Side-chain swaps in a minibinder against a PqiC family protein

The target is a PqiC family protein from Caldimonas, or possibly one domain of it.

Target sequence: MKRCALQTVAAGLLAVTLAGCANKTPPAVLLTLPAAAPASPAPAAGTSAKVLVVRRTEIPEYLQTRHVRYRAQSSTLEAWPGVLWAERLEVGVTRELAAALRDALPGWTICEASCAEAQPEISLSLHLRPLDFSRSRRELEAEARWSVSQLQPSPRVMASGRQRETVAAASDTPEAHAQSITQLLQALARTVADRVRAMP

Starting binder sequence: SQEEEERFRREILRRVRRLEREIAGSGSDDPELIEDLNYRLDGIEDDLKSPEADLQRLARKTQRVEQQFRQHQAQ

Modelled complex:
């Protein structure tokens, strides 16, 4: 009886230790911003004379991390465990802002980061602070400050704006949060596009 | 001038690379902070590749990383 009990306990301990050693942290799910609009066809040479460059969007330092952070309380941030941004959030924001502007300004060539062979005529700077998701309210709160500057013949601010936005999210999830950011960028792009079209 | 911008770009890049070496050699007891600092420095270096980069902004971002690292070292 004691030998059978000792063998059973030893086998149980070994199984527990092996199961413990085999438990790895699951790989993180990689999150991207959903597309704002269908991608425009590659620009044909000579189809647009007007070029706008979207500069790297400024986001708060507390979001400059791979962790998908949200505002837990007024002074605290937390992150969804097991989820990481697939790319720097400011890169994704800049890309999706440019995509939303292509939809809103179809006669323009919109560049992000580099205009390759095109010379940009105007630039857009966007600052987002705050950019806070509330899980309990299922909403994104942001304040955007933006400016459009002429680059030629000399630098000059042509238009600017400041707006506070609250965007409802479909759920309390990192995916709904990412979608709310894209919706914010679509709204900002429409505002910027209206001002760009109104310029002399 | 274009020469002044290229000189400034190289200065920022040298500062970024110096910080990367210092962080790597620091033996820090806060791996999440080190990961965040390196993530931000990698981002600055990547952004410097763009001819449309706002170099003064990238210089300020580099300085903020340095300040946070030095505050950590002082603890």

Every structure and binding outcome described here comes from computational prediction, not from measurement.

The first variant combines D36Q, R40N, G43Y and R57D, and it is strongly disfavored by the calculation. In the starting binder, D36 hydrogen-bonds to target T65 and forms a salt bridge with R69, while binder R57 pairs with target E58. Glutamine removes the charge at 36, and aspartate at 57 would face another acid. Tyrosine also adds bulk where the backbone of binder G43 bonds to target R88. No reliable complex emerges, so these explanations are inferences, and the start remains the working design.

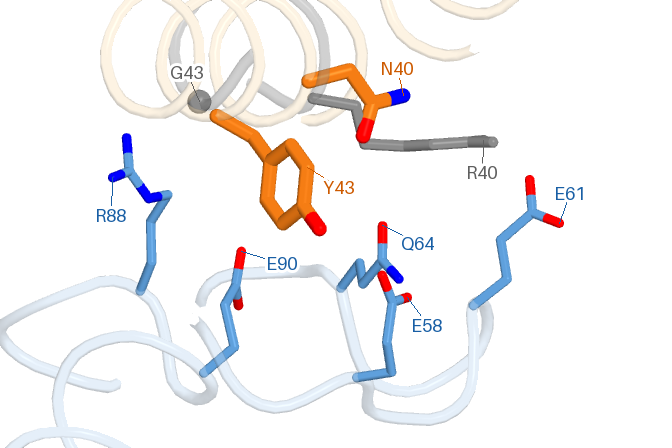
Binder swaps G43Y and R40N, with old side chains in gray, new ones in orange, and target E58, E61, Q64, R88 and E90 in blue. Here and below, any dashes link polar atoms that lie close in one sampled model; the text goes by what most predictions agree on, which may be fewer bonds.

With D47E, P51Y, E52R and R57E, predicted affinity is far lower. Binder D47 originally bridges target R56 and R88, and binder E52 rests against target V53 and A113. The variant docks differently, with no lasting contact from positions 47, 51 or 52, and its E57 only grazes target Q119. The charge reversals may matter, since they would put like charges near target R55 and E58. None of the swaps is kept.

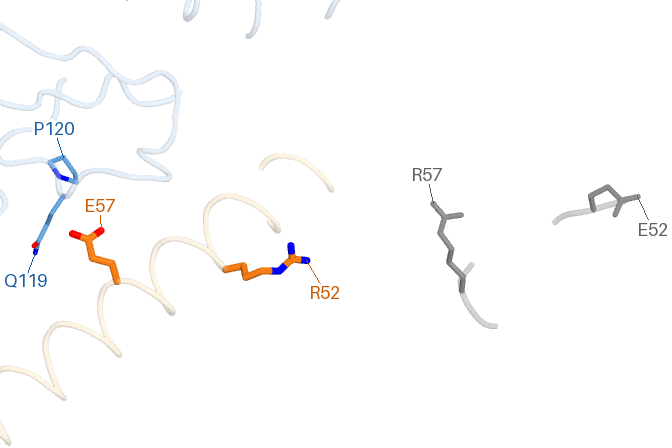
Binder swaps E52R and R57E with target Q119 and P120, the old binder laid onto the new pose.

Y39G, G43Y, D47Q and E52F together underperform badly in silico. Y39, on the binder's second helix, normally lies against target Q64, T65, R66 and R88. Glycine deletes that broad ring surface, and glutamine at 47 takes away a charge facing target arginines. The model cannot place this variant with confidence, and the separate effects remain unknown.

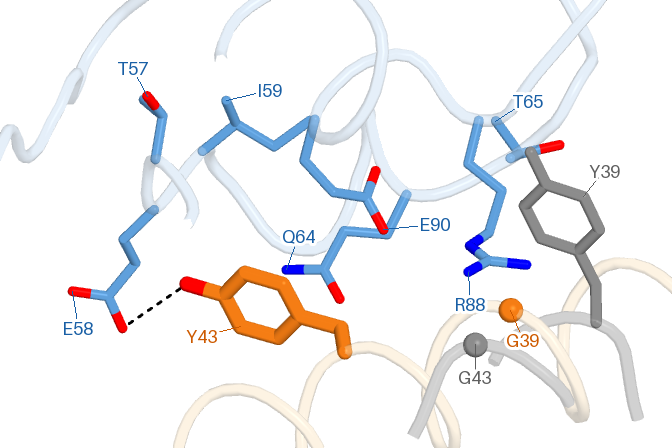
Binder swaps Y39G and G43Y with target residues including E58, Q64, T65 and R88.

The single swap K61S sharply lowers predicted affinity. K61, on the binder's third helix, forms a salt bridge with target E90 but also sits near the positive target R88. Serine would relieve that repulsion, yet it is short and uncharged, and the binder no longer finds a dependable position. In this design, the attraction seems to outweigh the repulsion, and lysine stays.

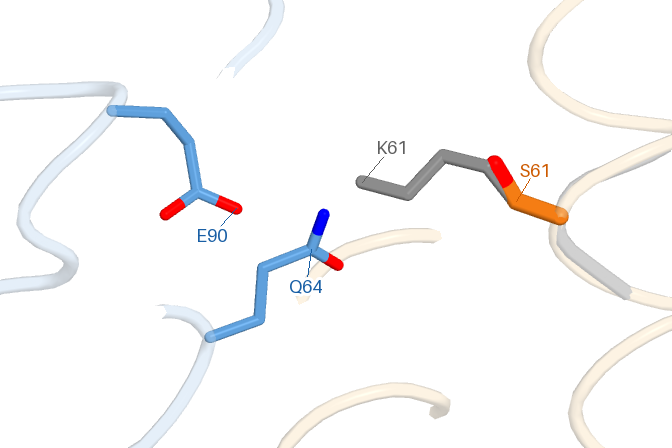
Binder swap K61S with target Q64 and E90, the variant laid onto the earlier design's pose.

A variant carrying Y39W, D47V, E52D and K61A is heavily disfavored by the calculation. Valine cannot reproduce the salt bridges to target R56 and R88, nor alanine the one to target E90. Tryptophan keeps position 39 aromatic but needs more room. With no trustworthy docking, the loss cannot be assigned to any one change.

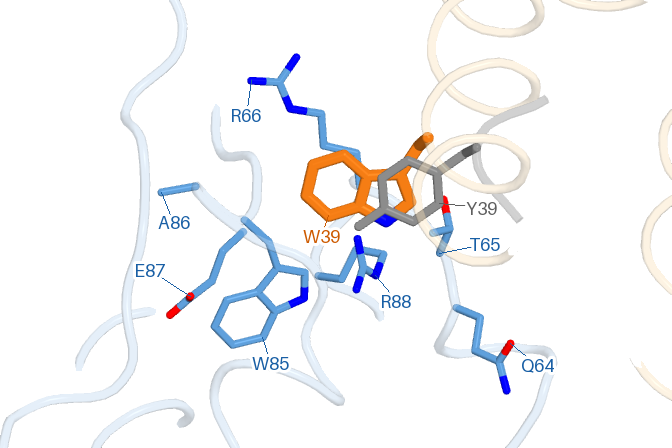
Binder swap Y39W with target residues including Q64, T65, R66 and R88.

Swapping in Y39F, R40Q, S50T and P51D gives lower predicted affinity. Binder F39 still lies against target T65, R66 and R88, but no longer Q64. In the binder's loop, T50 loses the hydrogen bond that serine makes to the backbone of target A113. New contacts appear, including binder D51 against target S114 and a salt bridge from binder E52 to target R55, but apparently they do not compensate. The working design is still the start.

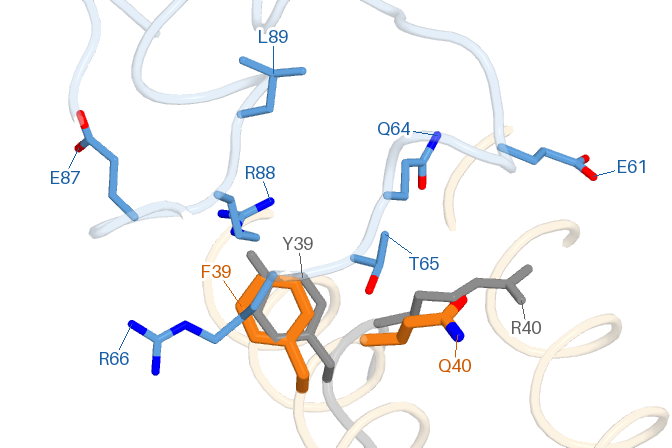
Binder swaps Y39F and R40Q with target residues including E61, Q64, T65, R66 and R88.

The single swap E52Y outperforms the working design in silico. This binder loop position keeps its contact with target V53 and its backbone hydrogen bond to R55, while its packing moves from target A113 to C115 and P120. Valine, cysteine and proline offer a largely nonpolar surface, which probably suits an aromatic ring better than a carboxylate that prefers water. Y52 is carried forward in the working design.

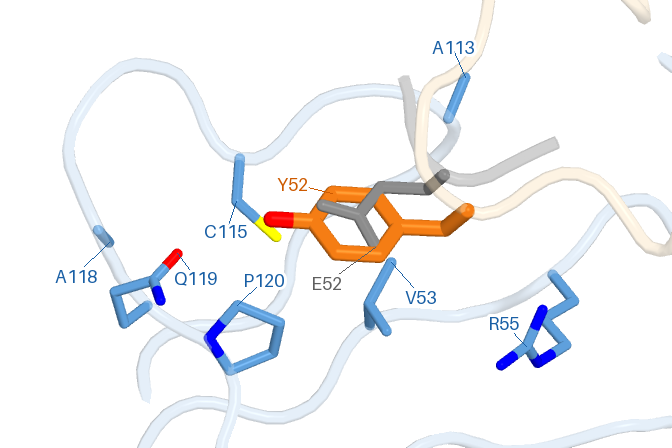
Binder swap E52Y with target residues including V53, R55, A113, C115 and P120.

Adding Y39I, R40Y, G43Y and P51V makes predicted affinity fall steeply. Binder R40, G43 and P51 only brush the target in the working design, whereas Y39 is well packed. Branched isoleucine may be a poor substitute for its flat ring, and tyrosine at 43 may crowd target R88. No convincing complex is available to check either idea.

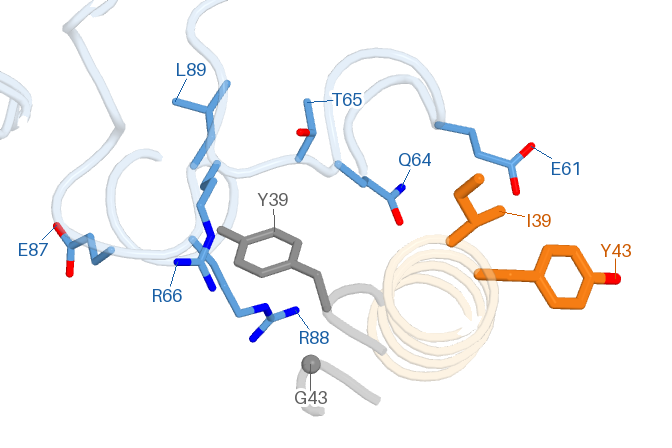
Binder swaps Y39I and G43Y with target residues including Q64, T65, R66 and R88, the variant laid onto the earlier design's pose.

The combination Y39R, D46A, R57A and R64K underperforms by a wide margin in silico. The alanines remove the side chains that link binder D46 to target R88 and binder R57 to target E58 and H127. Arginine at 39 would bring positive charge beside target R66 and R88, while lysine at 64 at least preserves the charge facing target E61. Poorer charge matching is a plausible cause, though the variant's placement is uncertain.

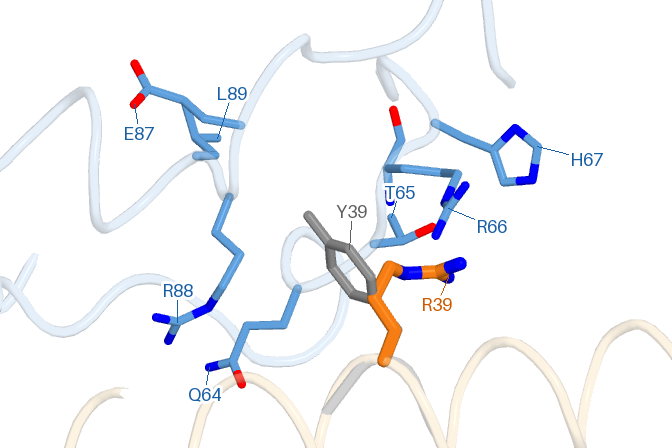
Binder swap Y39R with target residues including Q64, T65, R66 and R88, the variant laid onto the earlier design's pose.

D47T alone is disfavored by the calculation. Threonine, on the binder's second helix, still touches target R56 but loses aspartate's salt bridges to R56 and R88. Other pairs rearrange: binder D46 picks up target R56, binder K61 replaces R57 as the partner of target E58, and binder E35 lets go of target R66. Packing by itself seems insufficient beside these arginines, so D47 stays.

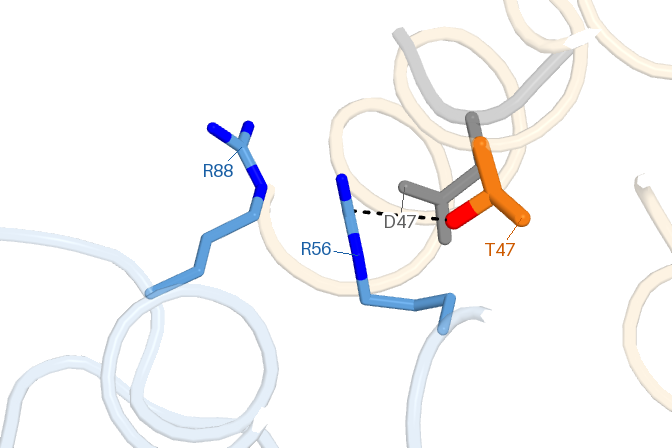
Binder swap D47T with target R56 and R88.

For E35D, Y39G, S50H and Y52V, predicted affinity is much lower. The binder shifts, and its loop stays engaged: H50 hydrogen-bonds to the backbone of target V54 and E112, and binder V52 meets target V53, R55 and L151 while leaving C115 and P120. On the second helix, however, positions 35 and 39 lose their hold on the target. New loop contacts apparently cannot make up for what is given away.

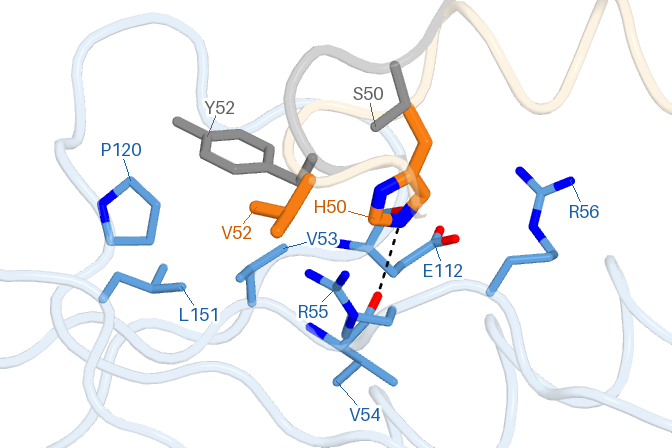
Binder swaps Y52V and S50H with target residues including V53, V54, R55, E112 and L151.

A variant carrying E20K, S50N, E66R and Q73M is favored by the calculation. Only position 50 contacts the target, and asparagine there still rests on target A113 but lacks serine's hydrogen bond. Elsewhere, binder D36 regains its links to target T65 and R69, and binder R40 settles against target Q64. Binder K61 is no longer close to target R88, and binder E35 loses its bridge to target R66. The swapped residues' own contacts do not explain the gain, and no single swap can be credited. All four join Y52 in the working design.

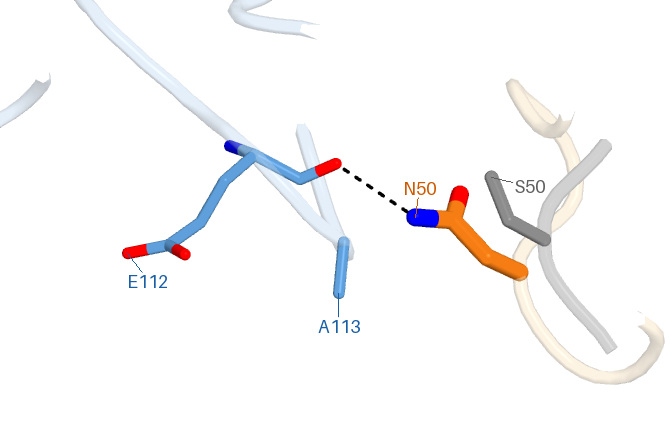
Binder swap S50N with target E112 and A113.

E35G, R40K, D46M and Q68N together greatly underperform in silico. Binder R40 now lies against target E61 and Q64 and forms a salt bridge with E61, whereas lysine merely skims Q64 despite having the same charge. Methionine at 46 gives up the bridge to target R88, and binder D36 loses target T65 and R69. The second helix appears to loosen along its length, perhaps partly because glycine destabilizes helices.

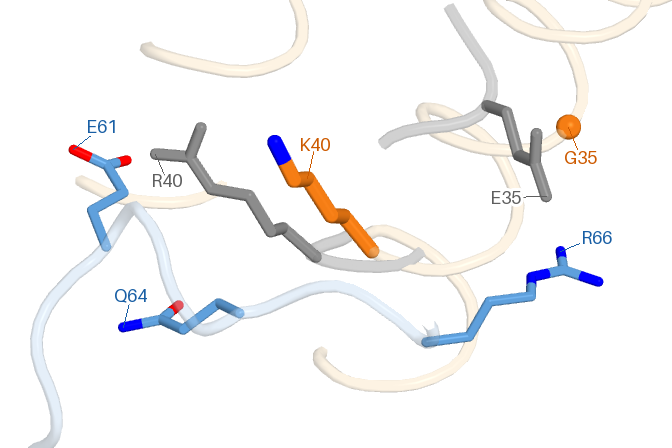
Binder swaps R40K and E35G with target E61, Q64 and R66.

With E35F, Y39I, Y52I and Q68L, the design is strongly disfavored by the calculation. Binder E35 and Q68 have little or no target contact to lose, which makes the tyrosines the likelier explanation. Isoleucine may be too small to cover target V53, A113, C115 and P120 as binder Y52 does, or to replace the ring at 39. The prediction settles on no reliable arrangement.

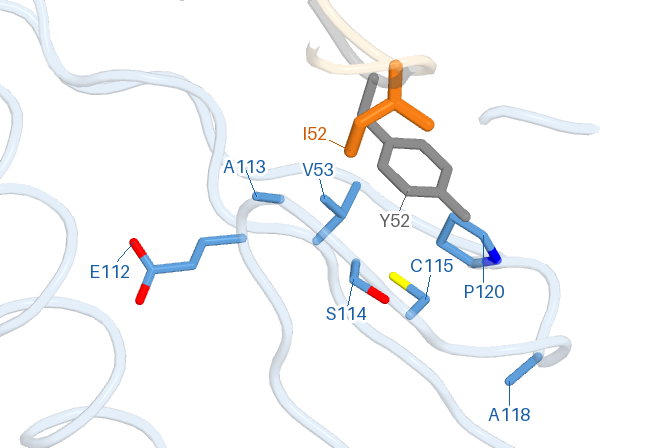
Binder swap Y52I with target residues including V53, A113, C115 and P120, the variant laid onto the earlier design's pose.

D36V by itself leaves predicted affinity far lower. Valine can neither hydrogen-bond to target T65 through its side chain nor pair with R69, and it only grazes target Q64. Binder Y39 gains a hydrogen bond to target E90, but binder G43 loses its bond to target R88 and binder R64 its packing against target E61. The aspartate probably helps seat the whole helix, and it is retained.

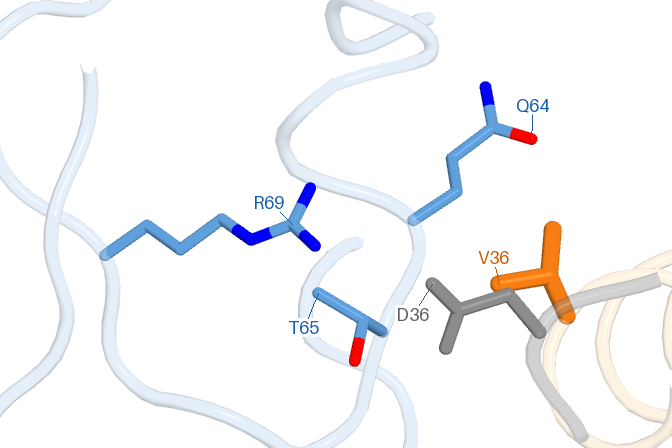
Binder swap D36V with target Q64, T65 and R69.

The best design overall carries E20K, S50N, E52Y, E66R and Q73M. It far outperforms the start in silico, and its interface is predicted with confidence.

Final binder sequence: SQEEEERFRREILRRVRRLKREIAGSGSDDPELIEDLNYRLDGIEDDLKNPYADLQRLARKTQRVRQQFRQHMAQ

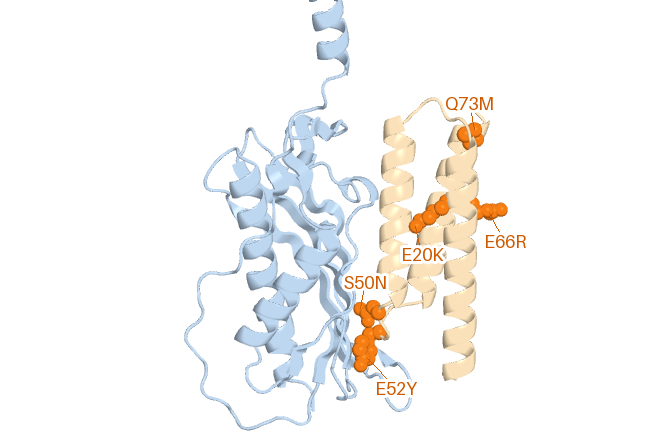
The whole final complex, with the target in pale blue, the binder in pale orange and side chains that differ from the start as orange spheres.

Against this target, the predictions favor a binder with matched charges and well-placed aromatic rings. The second helix needs acids: D36 for target T65 and R69, D46 for target R88, and D47 for target R56 and R88. Single swaps support D36 and D47 directly. Binder R40 and R64 answer target E61, and binder R57 answers target E58. Binder K61 is also worth keeping, given the outcome with serine, although it is not among the final design's main contacts.

For packing, the calculations favor tyrosine at binder position 52, over target V53, A113, C115 and P120, with binder N50 alongside on A113. They also favor keeping binder Y39 against target Q64, T65, R66 and R88, and glycine at binder position 43, though that evidence comes only from combined swaps. The changes to avoid are neutralizing or reversing the paired charges, trading either tyrosine for a nonaromatic residue, and adding bulk at position 43.